User: A phenylalanine on a helix of the Conodipine-M alpha chain from Mytilus sits at the centre of this nanobody's binding site. Here are the sequences.

Target: MFSRISLITLLCLSPWFARGDKCQTNQYINGCSIPLGIHLFFQDTFTPSCNRHDICYFCADHYGKTKEDCDSTFHTNMKSACNNVNKRFLLPAHYRCTAAAYTYFEAVSGFAGFAFEKPSPAWCAESWTKSCLFLS

Starting nanobody: QVQLVESGGGLVQAGDSLRLSCAASGRTVSLAAMGWFRQAPGKERERVASIRLSDGRTDYADSVKGRFTISRDNAKRTLYLQMNTLKPEDTAVYYCAALSDSFELYWGQGTQVTVSS

Structure prediction before any mutation:
Amino acid sequence: MFSRISLITLLCLSPWFARGDKCQTNQYINGCSIPLGIHLFFQDTFTPSCNRHDICYFCADHYGKTKEDCDSTFHTNMKSACNNVNKRFLLPAHYRCTAAAYTYFEAVSGFAGFAFEKPSPAWCAESWTKSCLFLS
Amino acid sequence: QVQLVESGGGLVQAGDSLRLSCAASGRTVSLAAMGWFRQAPGKERERVASIRLSDGRTDYADSVKGRFTISRDNAKRTLYLQMNTLKPEDTAVYYCAALSDSFELYWGQGTQVTVSS
């Protein structure tokens, strides 16, 4: 009883427990809204990967990374997200998820060049941005 | 389904120009973007150029900027790639691609471009 009250109090007082992943909770992300205005399959599953990709497109130039680096990391992150989708379903759902991930990757690789920022905006110097450019 | 057919490839000399065409046929689908990709032997397929169909904005790979021009003819549903000042490094199979408003990705069969020294 006391330990549960202490945990709730610690949660309310600790910045660590109130903090979300800054890559997912900032003013610069637009989710899986690719600059082409397209609605996508598995959008909820891929939203965390899309948010990191959004930051990567803003900040890759600041860190000496390319659009291709962002797109490759995006693909890897989405494939990883597919592993969690299929724990209750056999292979068909996982296959559809990884096929959708490849479609997202090909779409941004081929058609999202307009969204890549070069030079990077000044806010990319904030320390939280670097972790968004790497594997989740 | 949308079918994409490339044409205009061939063998040319370095410094020559070549114009690729991509005709879209079949069921009318609202397209968001079209583009050109290429794959050289032993390399991964890479973006060459793209055009956003809502406003005509274009985007080019750095290796082709100033030499290649993407354009389209809406009435004919045809995409073009004008390739000027061709180099041996431009040798590849060139693919046309289209992205629909419902995120369907269509590919052509490819056309070979070979640039000799």
């Amino acid at each position: 009883m006391f330990s549960r009250i202490s945990l709730i109090t610690l949660l309310c007082l600790s910045p660590w427990f109130a903090r979300g992943d800054k890559c997912q909770t900032n003013q610069y992300i637009n989710g899986c809204s690719i600059p082409l205005g397209i609605h996508l399959f598995f959008q909820d599953t891929f939203t965390p990967s899309c948010n990191r990709h959004d930051i990567c497109y803003f900040c890759a130039d600041h860190y000496g990374k390319t659009k291709e680096d962002c797109d490759s990391t995006f693909h890897t992150n989405m494939k990883s997200a597919c592993n969690n989708v299929n724990k209750r379903f056999l292979l068909p759902a996982h296959y559809r998820c990884t096929a959708a991930a490849y479609t997202y990757f090909e779409a941004v690789s081929g058609f999202a060049g307009f969204a890549f920022e070069k030079p990077s905006p000044a806010w990319c110097a904030e320390s939280w941005t670097k972790s968004c450019l790497f594997l989740s | 389904q949308v079918q994409l057919v490339e044409s205009g490839g061939g063998l040319v000399q370095a410094g020559d120009s070549l114009r690729l065409s991509c005709a879209a046929s079949g069921r009318t689908v609202s397209l968001a973007a079209m583009g050109w990709f290429r794959q050289a032997p032993g390399k991964e397929r890479e973006r060459v150029a793209s055009i956003r169909l809502s406003d005509g904005r274009t985007d080019y790979a750095d290796s082709v900027k100033g030499r290649f021009t993407i354009s389209r003819d809406n009435a004919k549903r045809t995409l073009y790639l004008q390739m000027n000042t061709l180099k041996p490094e431009d040798t590849a199979v060139y693919y046309c691609a289209a992205l629909s408003d419902s995120f369907e990705l269509y590919w052509g069969q490819g056309t070979q471009v070979t640039v000799s020294s």

What surrounds that ring?

Reply: It is target F111, with G110 and F114 nearby and the loop residue I38 to one side. Binder A33, F37, L99 and L105 all rest against it. Numbering is sequential along each chain, not by an antibody scheme. Every structure and outcome here is a computed prediction about the interface, not a measurement.

User: Take A to P at position 98, S to P at position 100 and L to W at position 105, all in CDR3. A98 grazes target F111, S100 has no steady contact, and L105 lies against E106 and F111.

Reply: The variant is predicted to be strongly deleterious, with no reliable pose. The prolines may distort the loop, or tryptophan may crowd the helix.

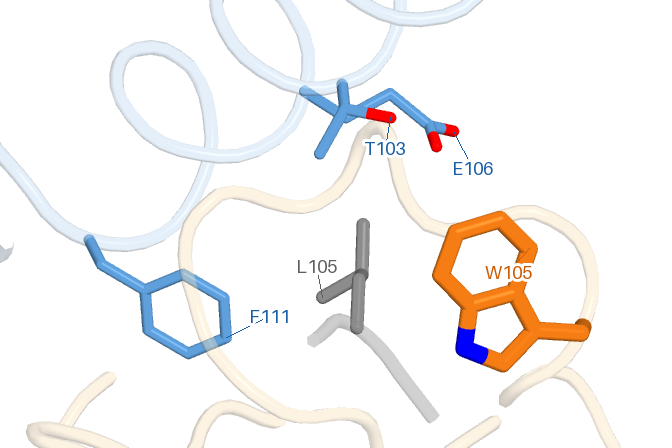
L to W at position 105, overlaid on the earlier pose near target E106 and F111, with the old side chain gray, the new one orange and the target blue. These views use one predicted model apiece and draw its polar contacts as dashes; the text follows the consensus of the predictions, so the two can differ.

User: What about G to D at position 35? This CDR1 glycine only brushes target F111.

Reply: It is far inferior by the score, and no dependable complex forms in the model. A carboxylate probably finds neither room nor a partner beside the ring.

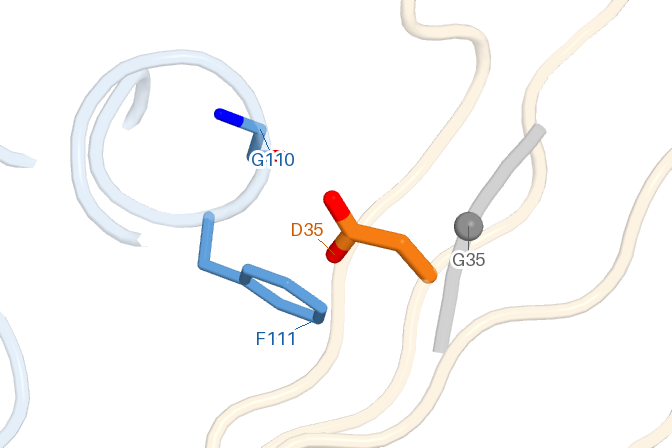
G to D at position 35, with target G110 and F111.

User: And S to D at position 50, A to L at position 97 and A to S at position 98? All three lightly touch target F111, and S50, in CDR2, also skims G110.

Reply: Together they are predicted to be deleterious, leaving the pose uncertain. Charge near the ring may contribute, though no mutation is isolated.

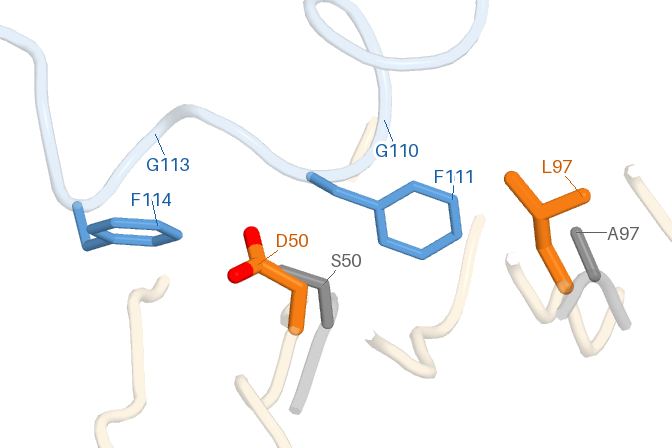
S to D at position 50 and A to L at position 97, near target G110 and F111.

User: Suppose we make S to T at position 50 and F to L at position 103. F103, in CDR3, lies against target I38, L40, T103, Y104 and A107.

Reply: The pair is predicted to be beneficial and becomes the working design. T50 now presses on F111, and L103 keeps the same partners, although binder R45 loses its salt bridge to target E106 and binder R47 leaves G110. Threonine's added methyl may fill a gap, but either mutation could be responsible.

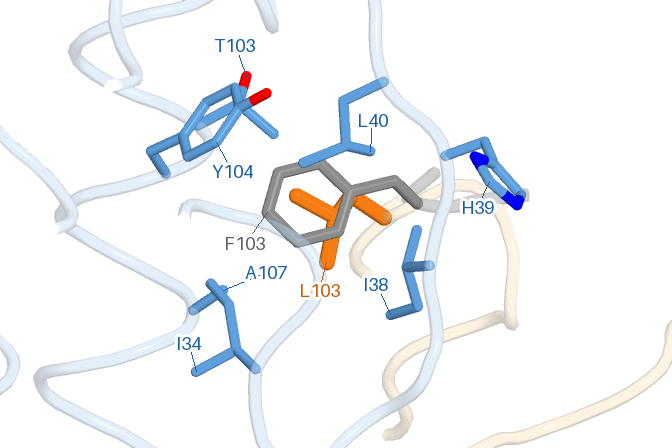
F to L at position 103, among target I38, L40, T103, Y104 and A107.

User: What does T to L at position 50 do to that contact with target F111?

Reply: By the score, this variant is inferior. Leucine reaches both F111 and F114, so more contact is not automatically better. The space probably suits a smaller side chain.

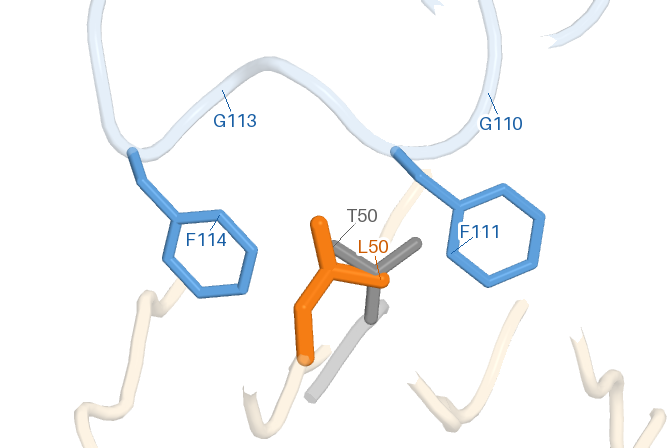
T to L at position 50, with target F111 and F114.

User: Consider M to F at position 34, G to N at position 35 and L to F at position 105. M34 and G35 graze target F111, while L105 rests on it.

Reply: The prediction is strongly deleterious, without a trustworthy pose. Filling position 35 is a suspect, given the aspartate result, but the effects cannot be separated.

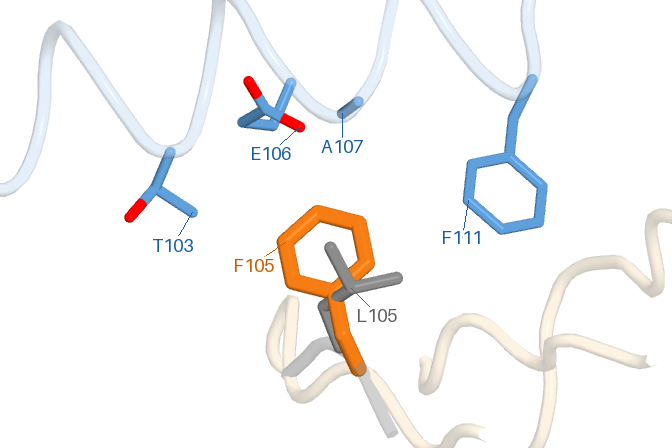
L to F at position 105, near target E106, A107 and F111.

User: How about T to D at position 50 with R to I at position 57? T50 meets target F111, while R57, in CDR2, lies against F114 and hydrogen-bonds to its backbone.

Reply: This scores as far inferior, and the pose is unresolved. Aspartate brings charge to an aromatic surface and isoleucine's side chain cannot hydrogen-bond, so both could cost something.

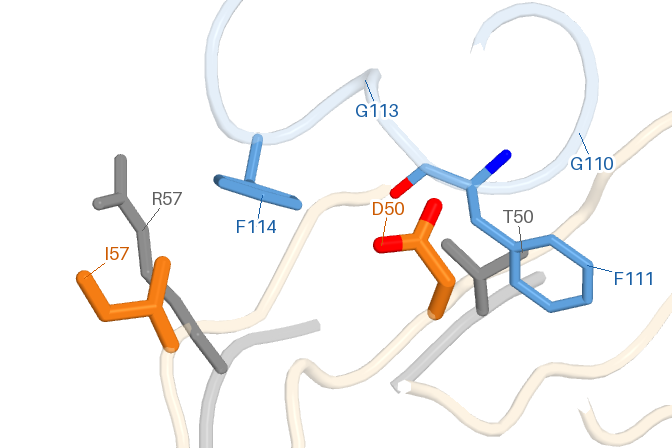
T to D at position 50 and R to I at position 57, near target F111 and F114.

User: And R to K at position 57, at that same contact with target F114?

Reply: It is predicted to be neutral, so R57 stays. Lysine keeps the packing without the hydrogen bond, which suggests that bond is dispensable.

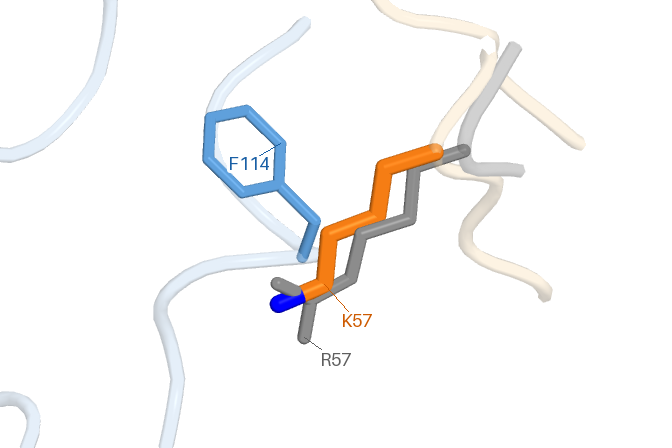
R to K at position 57, beside target F114.

User: In CDR1, A32 touches target I38. What happens with A to H at position 32?

Reply: The variant is superior by the score and is now the working design. H32 packs against L36 and I38 and hydrogen-bonds to the L36 backbone, while binder L103 lets go of target L40. Histidine seems long enough to reach the loop, offering both a flat face and a polar nitrogen.

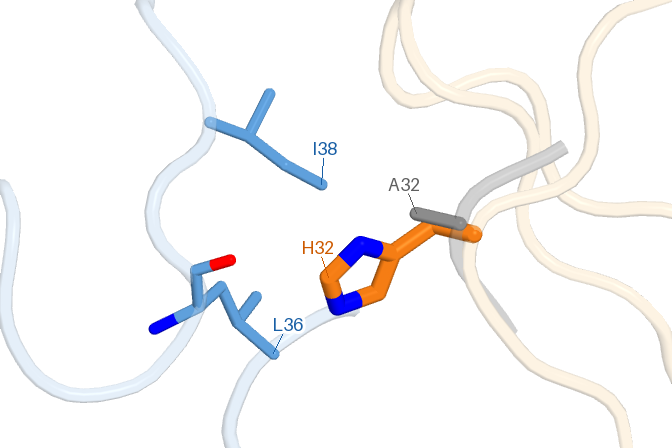
A to H at position 32, with target L36 and I38.

User: Then H to D at position 32, where histidine holds target L36 and I38?

Reply: That mutation is predicted to be deleterious. D32 makes no lasting contact, probably because a short, charged side chain suits these greasy residues poorly. Elsewhere, binder L105 gains target E106 and binder R47 moves away from the like charge of K67, without making up the loss.

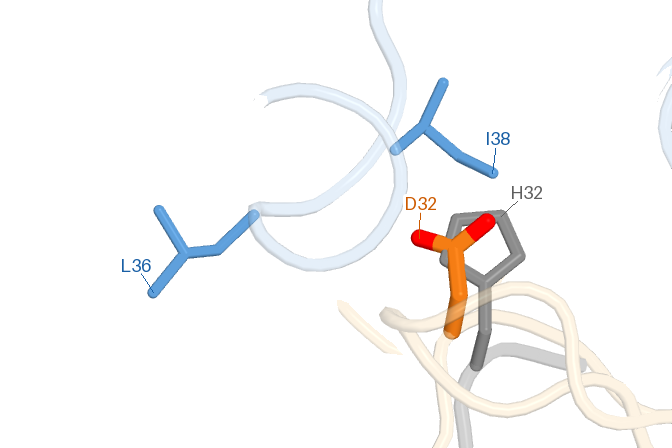
H to D at position 32, with target L36 and I38.

User: Take T to W at position 50, D to S at position 59 and A to S at position 98. T50 rests on target F111 and A98 skims it. D59, in CDR2, contacts G113 and F114, with a hydrogen bond to the F114 backbone.

Reply: The variant is far inferior by the score and has no convincing pose. Tryptophan may overfill a spot where leucine already does poorly, and losing D59 could add to that.

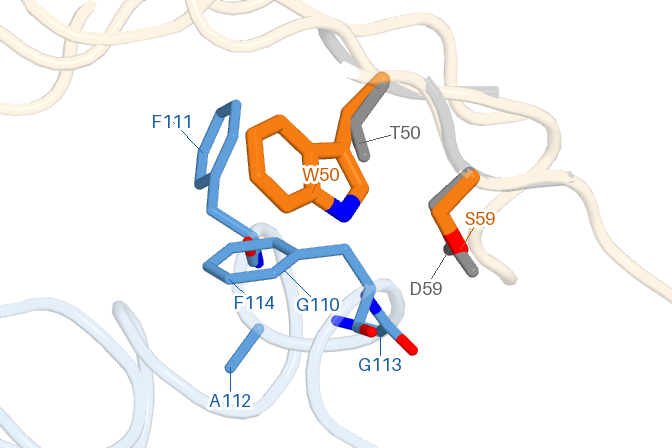
D to S at position 59 and T to W at position 50, overlaid on the earlier pose near target F111, G113 and F114.

User: What of G to H at position 35 and L to M at position 99? G35 brushes target F111, and L99, in CDR3, sits against A107 and F111.

Reply: A large deleterious effect is predicted, with no settled pose. The result again fits a lack of room at position 35, though methionine may share the blame.

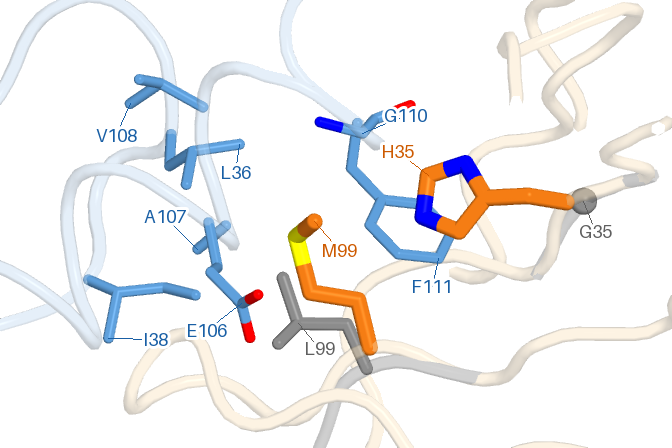
L to M at position 99 and G to H at position 35, overlaid on the earlier pose near target A107 and F111.

User: And A to S at position 33, D to N at position 101 and L to F at position 105? A33 and L105 lie on target F111, and D101 just reaches I38.

Reply: This combination is predicted to be beneficial, and all three enter the working design. S33 and N101 keep the old contacts, F105 covers E106, A107 and F111, and binder L99 regains target I38. The broader ring may fit the helix better, though it is not tested alone. Its earlier poor showing probably reflects the accompanying mutations.

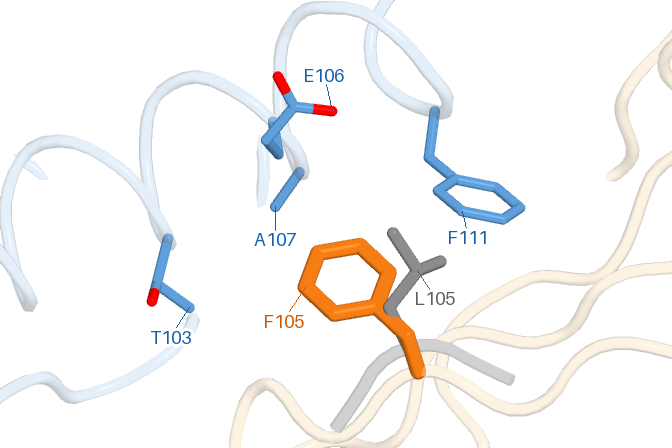
L to F at position 105, against target E106, A107 and F111.

User: Consider R to L at position 57 and S to D at position 100. R57 packs on target F114 and bonds to its backbone, while S100 grazes I38.

Reply: The score marks this pair as inferior. L57 retains only the packing, D100 still grazes I38, and binder L99 loses I38. Since lysine manages without the hydrogen bond, likelier causes are the lost positive charge or the new acid near I38.

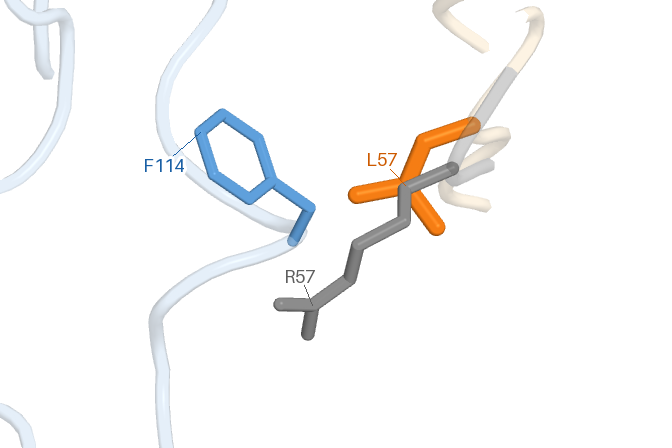
R to L at position 57, beside target F114.

User: What about F to Y at position 105, where the ring covers target E106, A107 and F111?

Reply: Tyrosine is predicted to be deleterious. It gains a hydrogen bond to the E106 backbone but loses A107, and binder L99 parts from target I38. Accommodating the hydroxyl may shift the ring at the expense of packing.

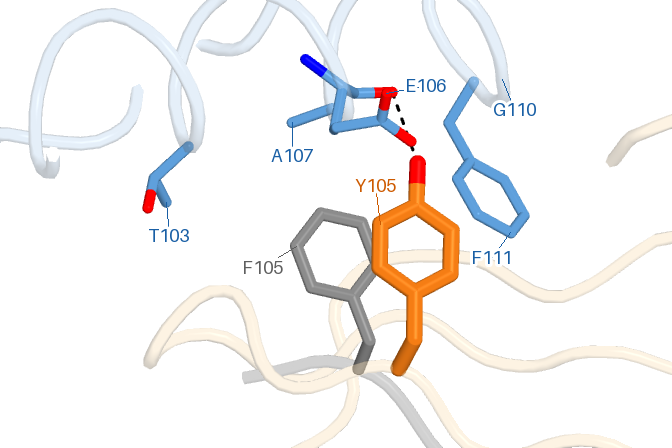
F to Y at position 105, with target E106, A107 and F111.

User: And S to K at position 33 with M to V at position 34? S33 rests on target F111, which M34 barely reaches.

Reply: This variant is far inferior by the score, with no credible pose. Lysine may be too long and charged beside the ring, or valine may disturb the nanobody's core.

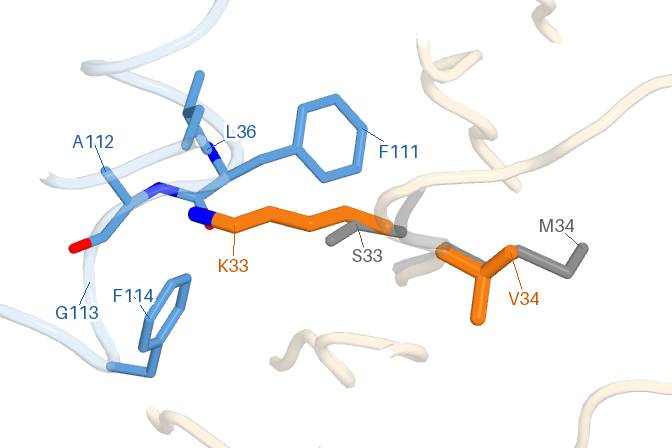
S to K at position 33 and M to V at position 34, overlaid on the earlier pose near target F111.

User: Which design is best overall?

Reply: It is the one carrying H32, S33, T50, N101, L103 and F105. It is far superior to the start by the score, and its predicted interface is confident.

Final sequence: QVQLVESGGGLVQAGDSLRLSCAASGRTVSLHSMGWFRQAPGKERERVATIRLSDGRTDYADSVKGRFTISRDNAKRTLYLQMNTLKPEDTAVYYCAALSNSLEFYWGQGTQVTVSS

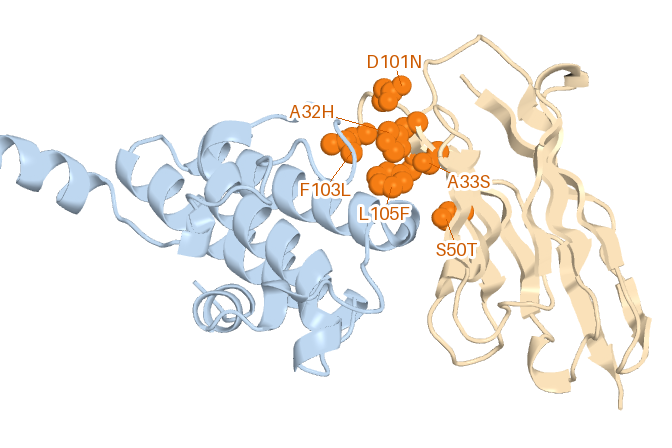
The final complex, with the target pale blue, the binder pale orange and side chains that differ from the start as orange spheres.

User: So what does this target want from a binder?

Reply: The predictions favor a snug, uncharged surround for target F111: small residues at binder positions 33 and 50, glycine at 35, and hydrophobic F37, L99 and F105. They favor histidine at 32 for the target's L36 and I38, and accept leucine at 103 against I38, T103 and Y104. Target F114 is met by binder R52, D59 and either arginine or lysine at 57, while binder D62 forms a salt bridge with target K118.

They disfavor aspartate at 32 or 35, leucine at 50 and tyrosine at 105. Charge or bulk at 33 and 50, and prolines in CDR3, also look risky, though that evidence comes mostly from combined mutations.